The starting design is a 63-residue minibinder set against a dinitrogenase iron-molybdenum cofactor biosynthesis domain-containing protein from Fusobacterium.

Target sequence: MKKVVAFPTRDGVNIEKHFGHSDKFFICVIENGVVSAQGITEELEKAHGAAAKLLKEKDVNVVITGHIASTVFEAIKNNGAEIIFGAEGNIEDAIKAYIQGTIVCKGKEEYVHHYTDHSHGECCKAK

Starting binder: EEEVPPSPAAEEFLSLFGLSPESSLSEEEARRRLRRRLIFIDRDGRRYRFFYRDGRVRLRRRR

The binder's first strand pairs with a target strand, Ile39 making a backbone hydrogen bond to target Ile40 and Ile41 to target Gln38. Alongside, the binder's first helix lays Glu12, Phe13, Leu16 and Phe17 on the target's surface. Every structure here, and every rise, fall or tie in binding, is computed rather than measured. Each mutant is built from and compared with the incumbent, the best design so far.

## Mutant 1

Binder Arg37, in a loop, grazes target Ile40 and Glu42, while Ile41 packs against target Phe26 and Gln38 through Ile40. Up, down or flat: where does Arg37Tyr with Ile41Ala send predicted binding?

Down, sharply. No reliable pose emerges. Alanine probably leaves a hollow where isoleucine sat, though the tyrosine may contribute.

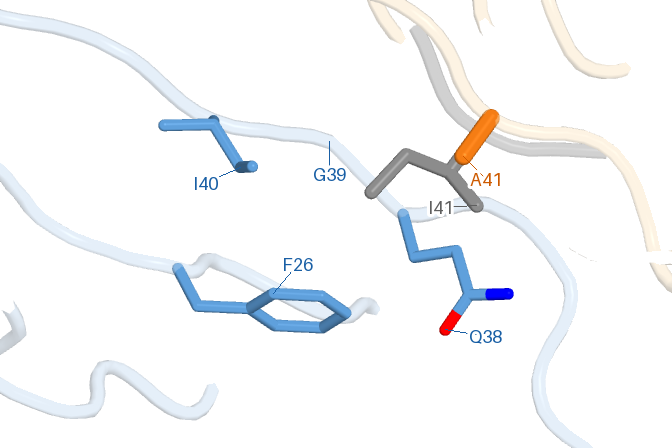
Ile41Ala laid onto the earlier pose near target Phe26 and Gln38 through Ile40, with the old side chain gray, the new orange and target residues blue. These views use one predicted model apiece and draw its polar contacts as dashes; a bond that most other predictions lack is treated as absent in the text.

## Mutant 2

Binder Leu16 rests on target Val29, and Phe17 on target Thr41 and Lys58. What would you expect from Leu16Val with Phe17Trp?

Expect weaker binding. Tryptophan keeps both partners and adds target Leu54, but valine only brushes Val29. Its shorter reach and poorer fit to a helix may outweigh the added packing.

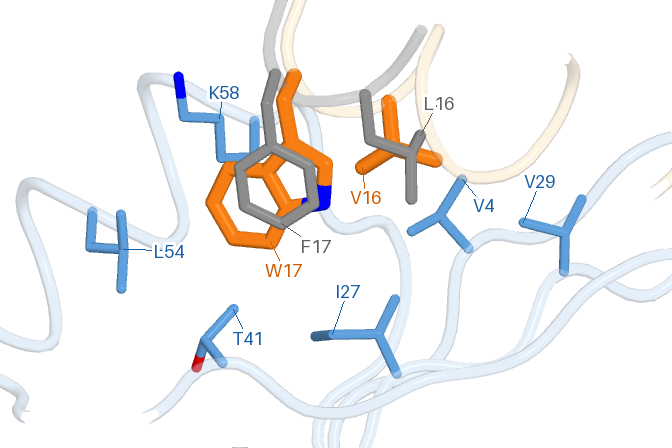
Leu16Val and Phe17Trp with target Val29, Thr41, Leu54 and Lys58.

## Mutant 3

Binder Glu12 forms a salt bridge with target Lys2, hydrogen-bonds to Ser36 and packs on Val29 and Ala37, close to the like-charged Glu31. Binder Arg47 skims target Asp11 through Val13 and Ile40. How would Glu12Ala with Arg47Met change the interaction?

It is predicted to weaken. Alanine just reaches target Ala37, and methionine finds no lasting partner. Losing the polar contacts plausibly costs more than relieving the repulsion saves.

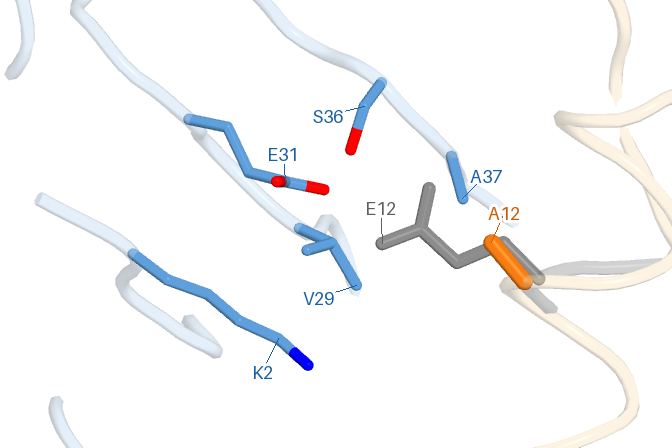
Glu12Ala with target Lys2, Glu31, Ser36 and Ala37.

## Mutant 4

Binder Phe13 lies over target Gln38 and Gly39, and Phe17 against target Thr41 and Lys58. What is the predicted consequence of Phe13His with Phe17Tyr?

Decline, and a large one, leaving the pose uncertain. Both rings become more polar, which may make them costlier to bury.

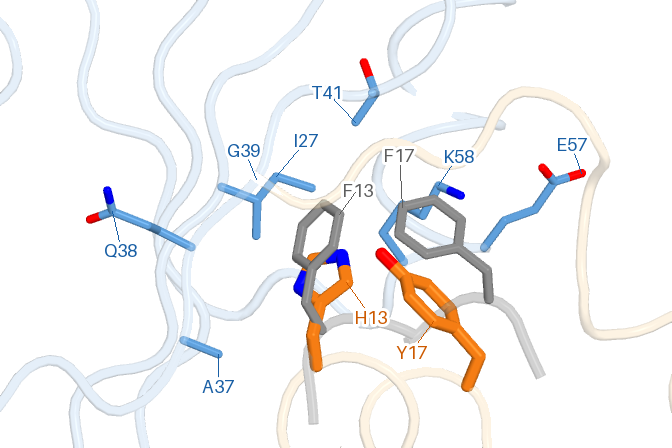
Phe13His and Phe17Tyr with target Gln38, Gly39, Thr41 and Lys58.

## Mutant 5

Phe13Arg replaces the ring over target Gly39, and Arg37Ala trims a side chain lightly touching target Ile40 and Glu42. Does predicted binding go up, go down or stay flat?

Far down, with no dependable pose. Glycine exposes flat backbone that probably suits a phenyl ring better than a flexible, charged chain, although Arg37 is lost too.

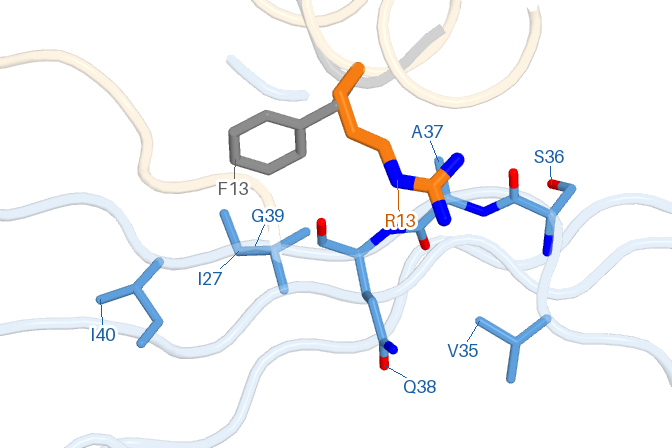
Phe13Arg laid onto the earlier pose near target Ile27, Gln38 and Gly39.

## Mutant 6

Binder Glu12 pairs with target Lys2, and Phe13 covers target Gln38 and Gly39. What would you expect from Glu12Gln with Phe13Pro?

Expect much weaker binding. The pose shifts: glutamine merely packs on target Lys2, proline meets target Ala37, and binder Leu16 and Phe17 change partners. Proline removes the ring and probably distorts the helix.

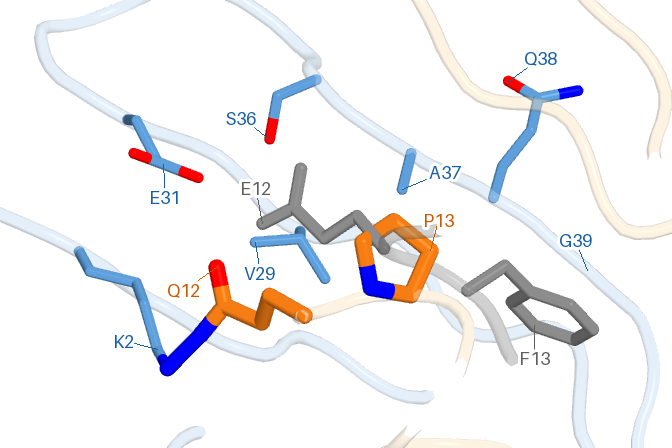
Glu12Gln and Phe13Pro with target Lys2, Ala37, Gln38 and Gly39.

## Mutant 7

Binder Glu12 bonds to target Lys2 and Ser36, and Asp42 hydrogen-bonds through backbone with target Gln38. How would Glu12Val with Asp42Glu alter the interaction?

It would weaken greatly in the prediction, which yields no trustworthy pose. Valine cannot make glutamate's polar bonds and fits helices poorly, but the longer acid at 42 could also matter.

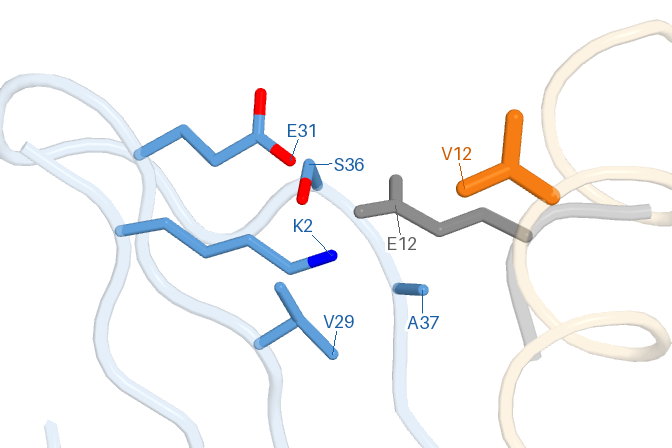
Glu12Val laid onto the earlier pose near target Lys2, Val29 and Ser36.

## Mutant 8

Binder Leu38, on the first strand, grazes target Ile40 and Thr41, while Arg62 has no regular partner. What verdict describes the predicted effect of Leu38Ile with Arg62Leu?

Improvement, and this becomes the incumbent. Isoleucine packs on target Thr41 and Glu42, binder Arg36 also reaches that glutamate, and Leu62 stays clear. Isoleucine's branching favors strands and may steady this one, though neither substitution is tested alone.

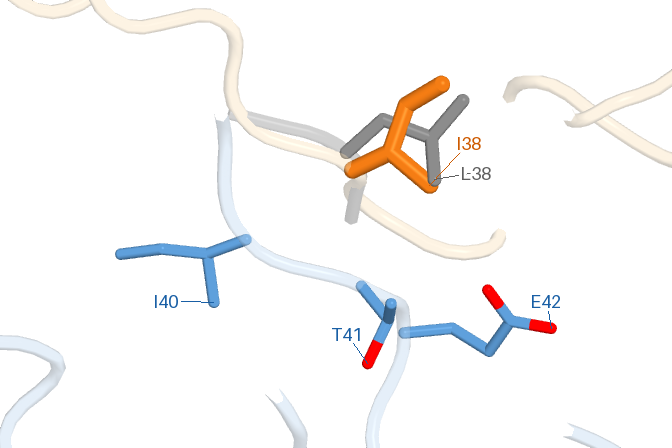
Leu38Ile with target Ile40, Thr41 and Glu42.

## Mutant 9

Binder Ile38 packs on target Thr41 and Glu42, and Ile39 pairs with the backbone of target Ile40. Is predicted binding up, down or flat with Ile38Leu and Ile39Tyr?

Down steeply, without a credible pose. The starting design docks with Leu38, so that reversal alone seems insufficient. Removing neighboring strand-favoring isoleucines together may loosen the pairing.

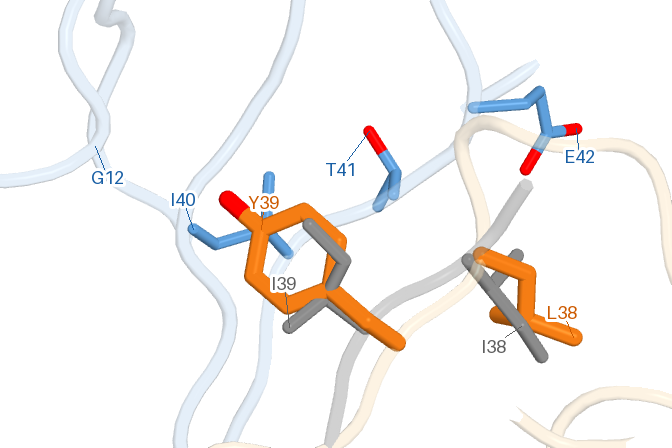
Ile38Leu and Ile39Tyr laid onto the earlier pose near target Ile40, Thr41 and Glu42.

## Mutant 10

Neither binder Ala30, in the second helix, nor Arg43, in a loop, consistently touches the target. What would you expect from Ala30Gly with Arg43Pro?

Expect stronger binding; both are carried forward. Neither new residue engages the target. Binder Phe13 gains target Ile27 and Arg47 bonds to the backbone of target Gly12, while binder Ile38 and Asp42 lose their contacts. Proline may stiffen the loop, but the contacts give no clear explanation.

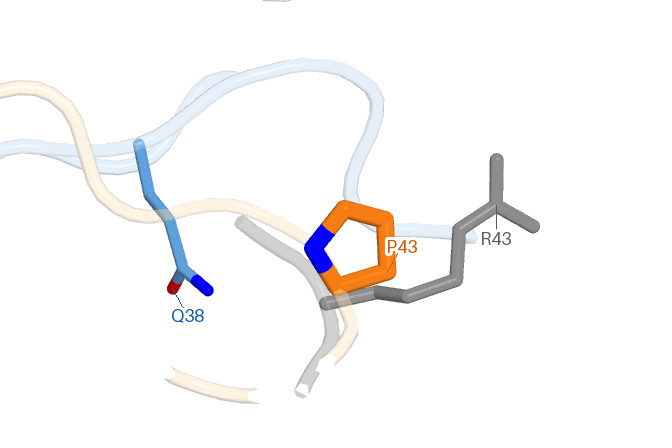
Arg43Pro with target Gln38.

## Mutant 11

Binder Glu12 now bonds to target Ser36 and packs on Ala37, without the Lys2 salt bridge. Binder Ile41 covers target Phe26 and Gln38 through Ile40. How would Glu12Ser with Ile41Gln change things?

Predicted binding would weaken. Serine loses the hydrogen bond. Glutamine keeps the backbone pairing but stops packing on target Gly39 and Ile40, suggesting a poor match for this hydrophobic patch.

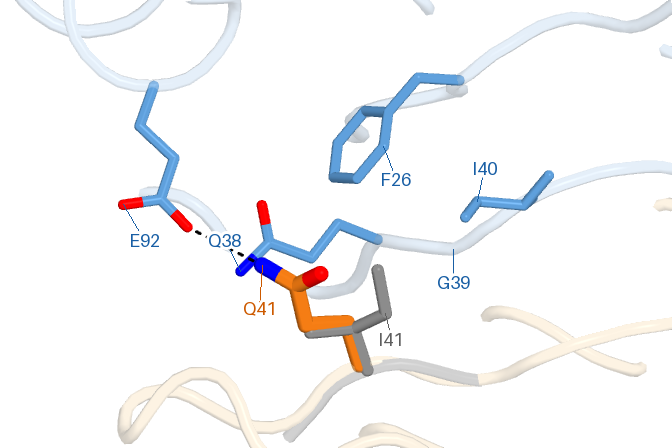
Ile41Gln with target Phe26, Gln38, Gly39 and Ile40.

## Mutant 12

Binder Phe13 spans target Ile27 and Gln38 through Ile40, while binder Phe40 skims target Gln38 and Gly39. What is predicted for Phe13Thr with Phe40Asn?

Decline, a severe one. The binder docks differently, with threonine on target Ala37 and asparagine faintly touching target Ser36 and Ala37. Small polar groups probably cannot replace the rings' packing, against the target or within the binder.

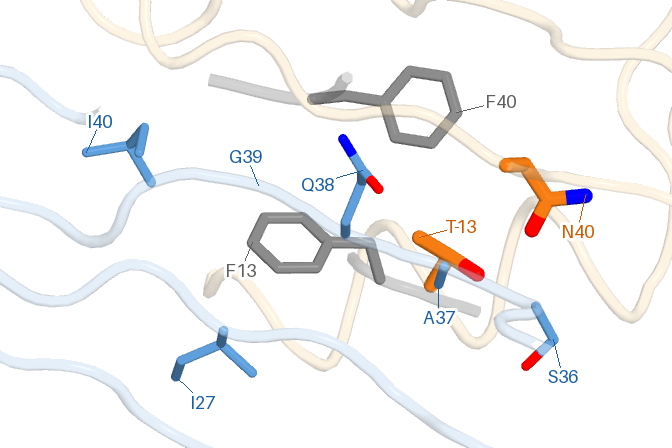
Phe13Thr and Phe40Asn with target Ser36, Ala37, Gln38 and Gly39.

## Mutant 13

Binder Ile39 bonds to the backbone of target Ile40, and Arg47 to that of target Gly12. Up, down or flat: what is predicted for Ile39Tyr with Arg47Ser?

About flat, so the incumbent stays. Tyrosine keeps the pairing and packs on target Ile40, while serine loses touch. Binder Arg36 gains a salt bridge to target Glu45, and binder Ile38 and Asp42 regain contacts. Gains may offset losses, and Tyr39 appears tolerable in this setting, with Ile38 beside it.

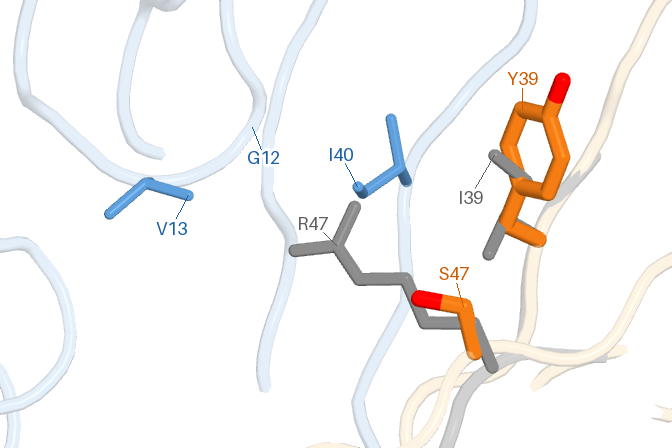
Ile39Tyr and Arg47Ser with target Gly12, Val13 and Ile40.

## Mutant 14

Binder Phe13 packs across target Ile27 and Gln38 through Ile40, where binder Ile39 also pairs. What would you expect from Phe13Tyr with Ile39Thr?

Expect weaker binding. Threonine preserves the pairing, and tyrosine trades packing on target Ile40 for a hydrogen bond to its backbone. Binder Phe17 loses target Thr41, so accommodating the hydroxyl may nudge the helix.

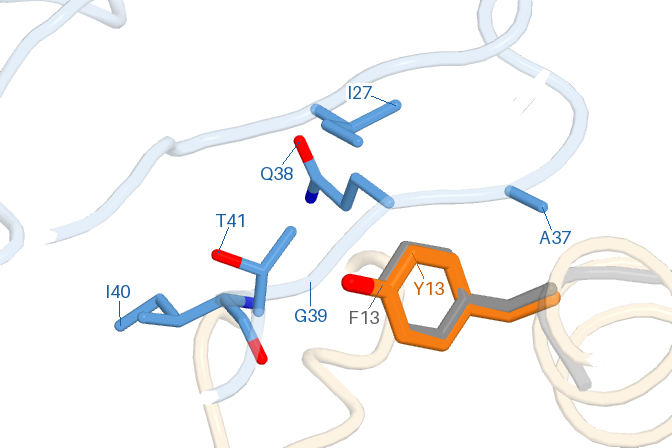
Phe13Tyr with target Ile27, Gln38, Gly39 and Ile40.

## Mutant 15

Binder Glu12 bonds to target Ser36, and Ile41 sits against target Phe26 and Gln38 through Ile40. How would Glu12Tyr with Ile41Leu affect the interaction?

It is predicted to weaken greatly. Leucine keeps all of isoleucine's partners, tyrosine switches to target Lys2 and Val29, and binder Arg47 releases target Gly12. The bulky tyrosine is the likelier cause, though leucine could fit less snugly.

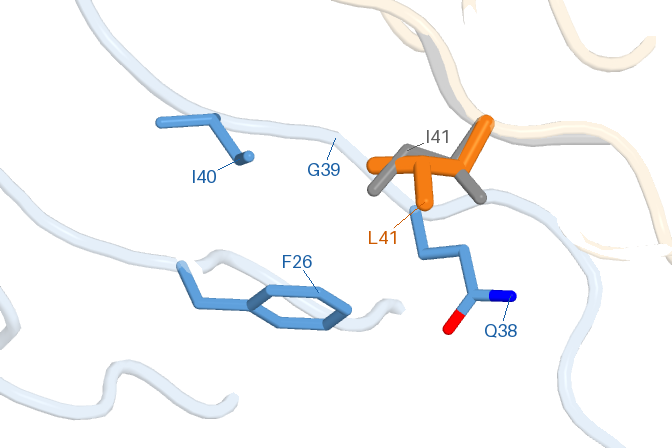
Ile41Leu with target Phe26, Gln38, Gly39 and Ile40.

## Mutant 16

Binder Ala9 brushes target Ser36 and Ala37, and Phe17 packs on target Thr41 and Lys58. What word sums up the prediction for Ala9Gln with Phe17Gln?

Decline. Gln9 remains peripheral. Gln17 hydrogen-bonds to target Lys58 but leaves Thr41, and binder Phe13 loses target Ile27. The new bond and regained strand contacts apparently cannot replace the ring's packing.

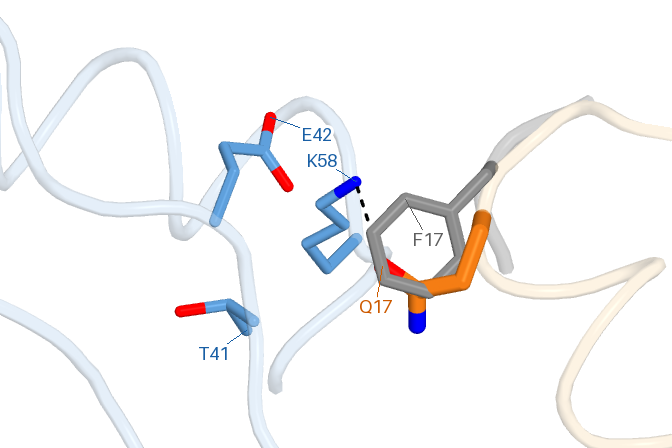
Phe17Gln with target Thr41, Glu42 and Lys58.

## Mutant 17

Binder Glu12 and Arg47 hydrogen-bond to target Ser36 and Gly12, respectively. Does Glu12Ser with Arg47His send predicted binding up, down or nowhere?

Down, heavily. Both bonds disappear, and binder Phe13 loses target Ile40. Since mutant 13 gives up Arg47 with little net effect, the short serine probably contributes, though histidine may add its own penalty.

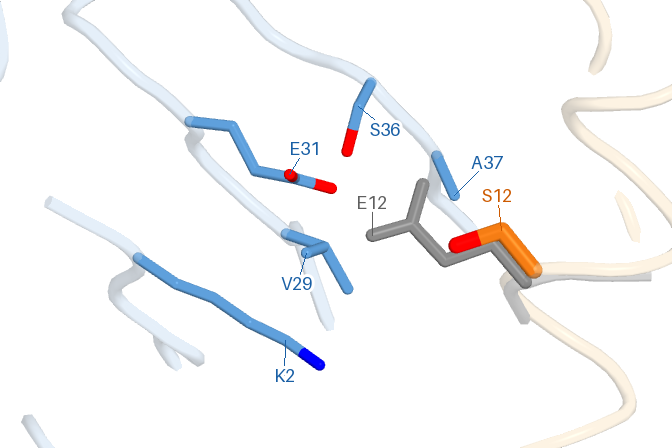
Glu12Ser with target Glu31, Ser36 and Ala37.

## Mutant 18

Binder Leu34, in the second helix, and Arg49, on the second strand, have no persistent target contacts. What would you expect from Leu34Phe with Arg49Glu?

Expect stronger binding; this is the new incumbent. Both residues stay off the target, but binder Arg36 gains packing on target Glu43, a hydrogen bond to the Leu44 backbone and a salt bridge with Glu45. Changes within the binder may position that arginine better against this acidic loop.

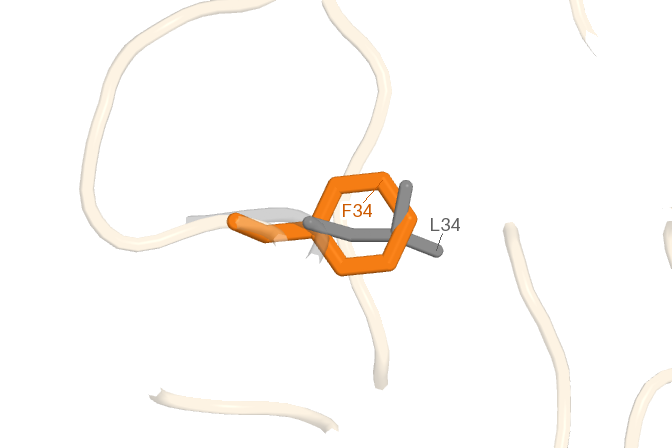
Leu34Phe, with no target residue near enough to draw.

## Mutant 19

Binder Glu12 bonds to target Ser36 near the like-charged Glu31, and Phe17 rests on target Thr41 and Lys58. How would Glu12Lys with Phe17Gln change the interaction?

Predicted binding would weaken. Lysine forms a salt bridge with target Glu31 but drops Ser36, and glutamine again bonds to target Lys58 while leaving Thr41. Phe17Gln also features in an earlier decline, so the charge reversal need not be responsible.

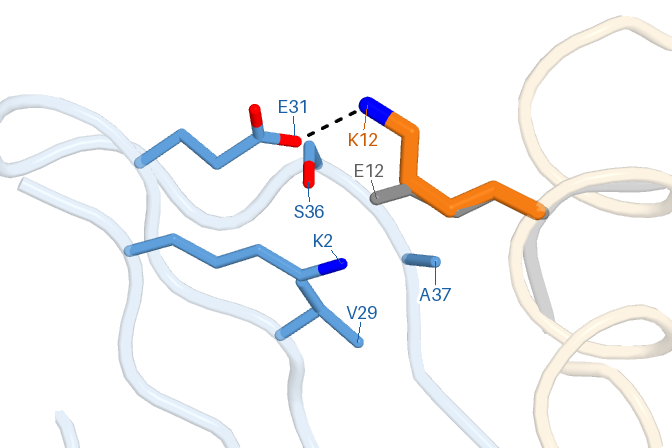
Glu12Lys with target Lys2, Glu31, Ser36 and Ala37.

## What the target asks for

The best design is mutant 18, carrying Ala30Gly, Leu34Phe, Leu38Ile, Arg43Pro, Arg49Glu and Arg62Leu. Its interface is confidently modelled, and it is predicted to bind far better than the start.

Final binder: EEEVPPSPAAEEFLSLFGLSPESSLSEEEGRRRFRRRIIFIDPDGRRYEFFYRDGRVRLRRLR

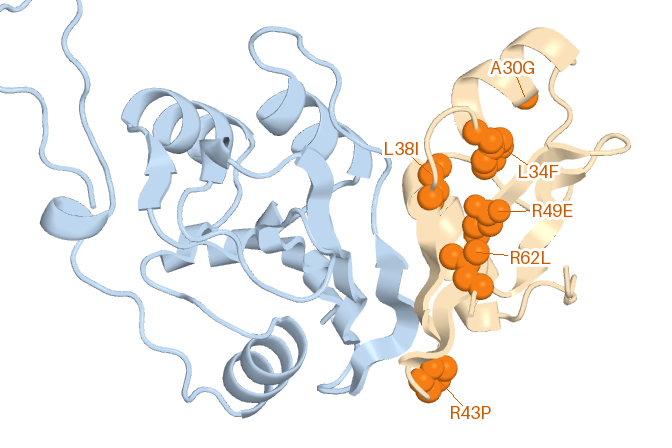
The final complex, with the target pale blue, the binder pale orange and side chains that differ from the start as orange spheres.

Since substitutions come in pairs, each position's role is an inference. The predictions favor a binder strand paired with target Gln38 and Ile40, with isoleucine at 38 and at 41, the latter against target Phe26. Binder position 39 works largely through its backbone and can accept tyrosine.

On the helix, they favor phenylalanine at 13, over target Ile27 and Gly39, and at 17, against target Thr41 and Lys58. Leucine stays at 16, now on target Val4, and glutamate at 12 reaches target Ser36. Binder Arg36 suits the acidic loop from target Glu42 to Glu45, while Arg47's bond to target Gly12 seems less essential.

The predictions discourage small or polar replacements for binder Phe13, Phe17 and Ile41, proline in the contact helix, and trading packing for a new hydrogen bond. They favor preserving this core and adjusting the residues around it, including those that never touch the target.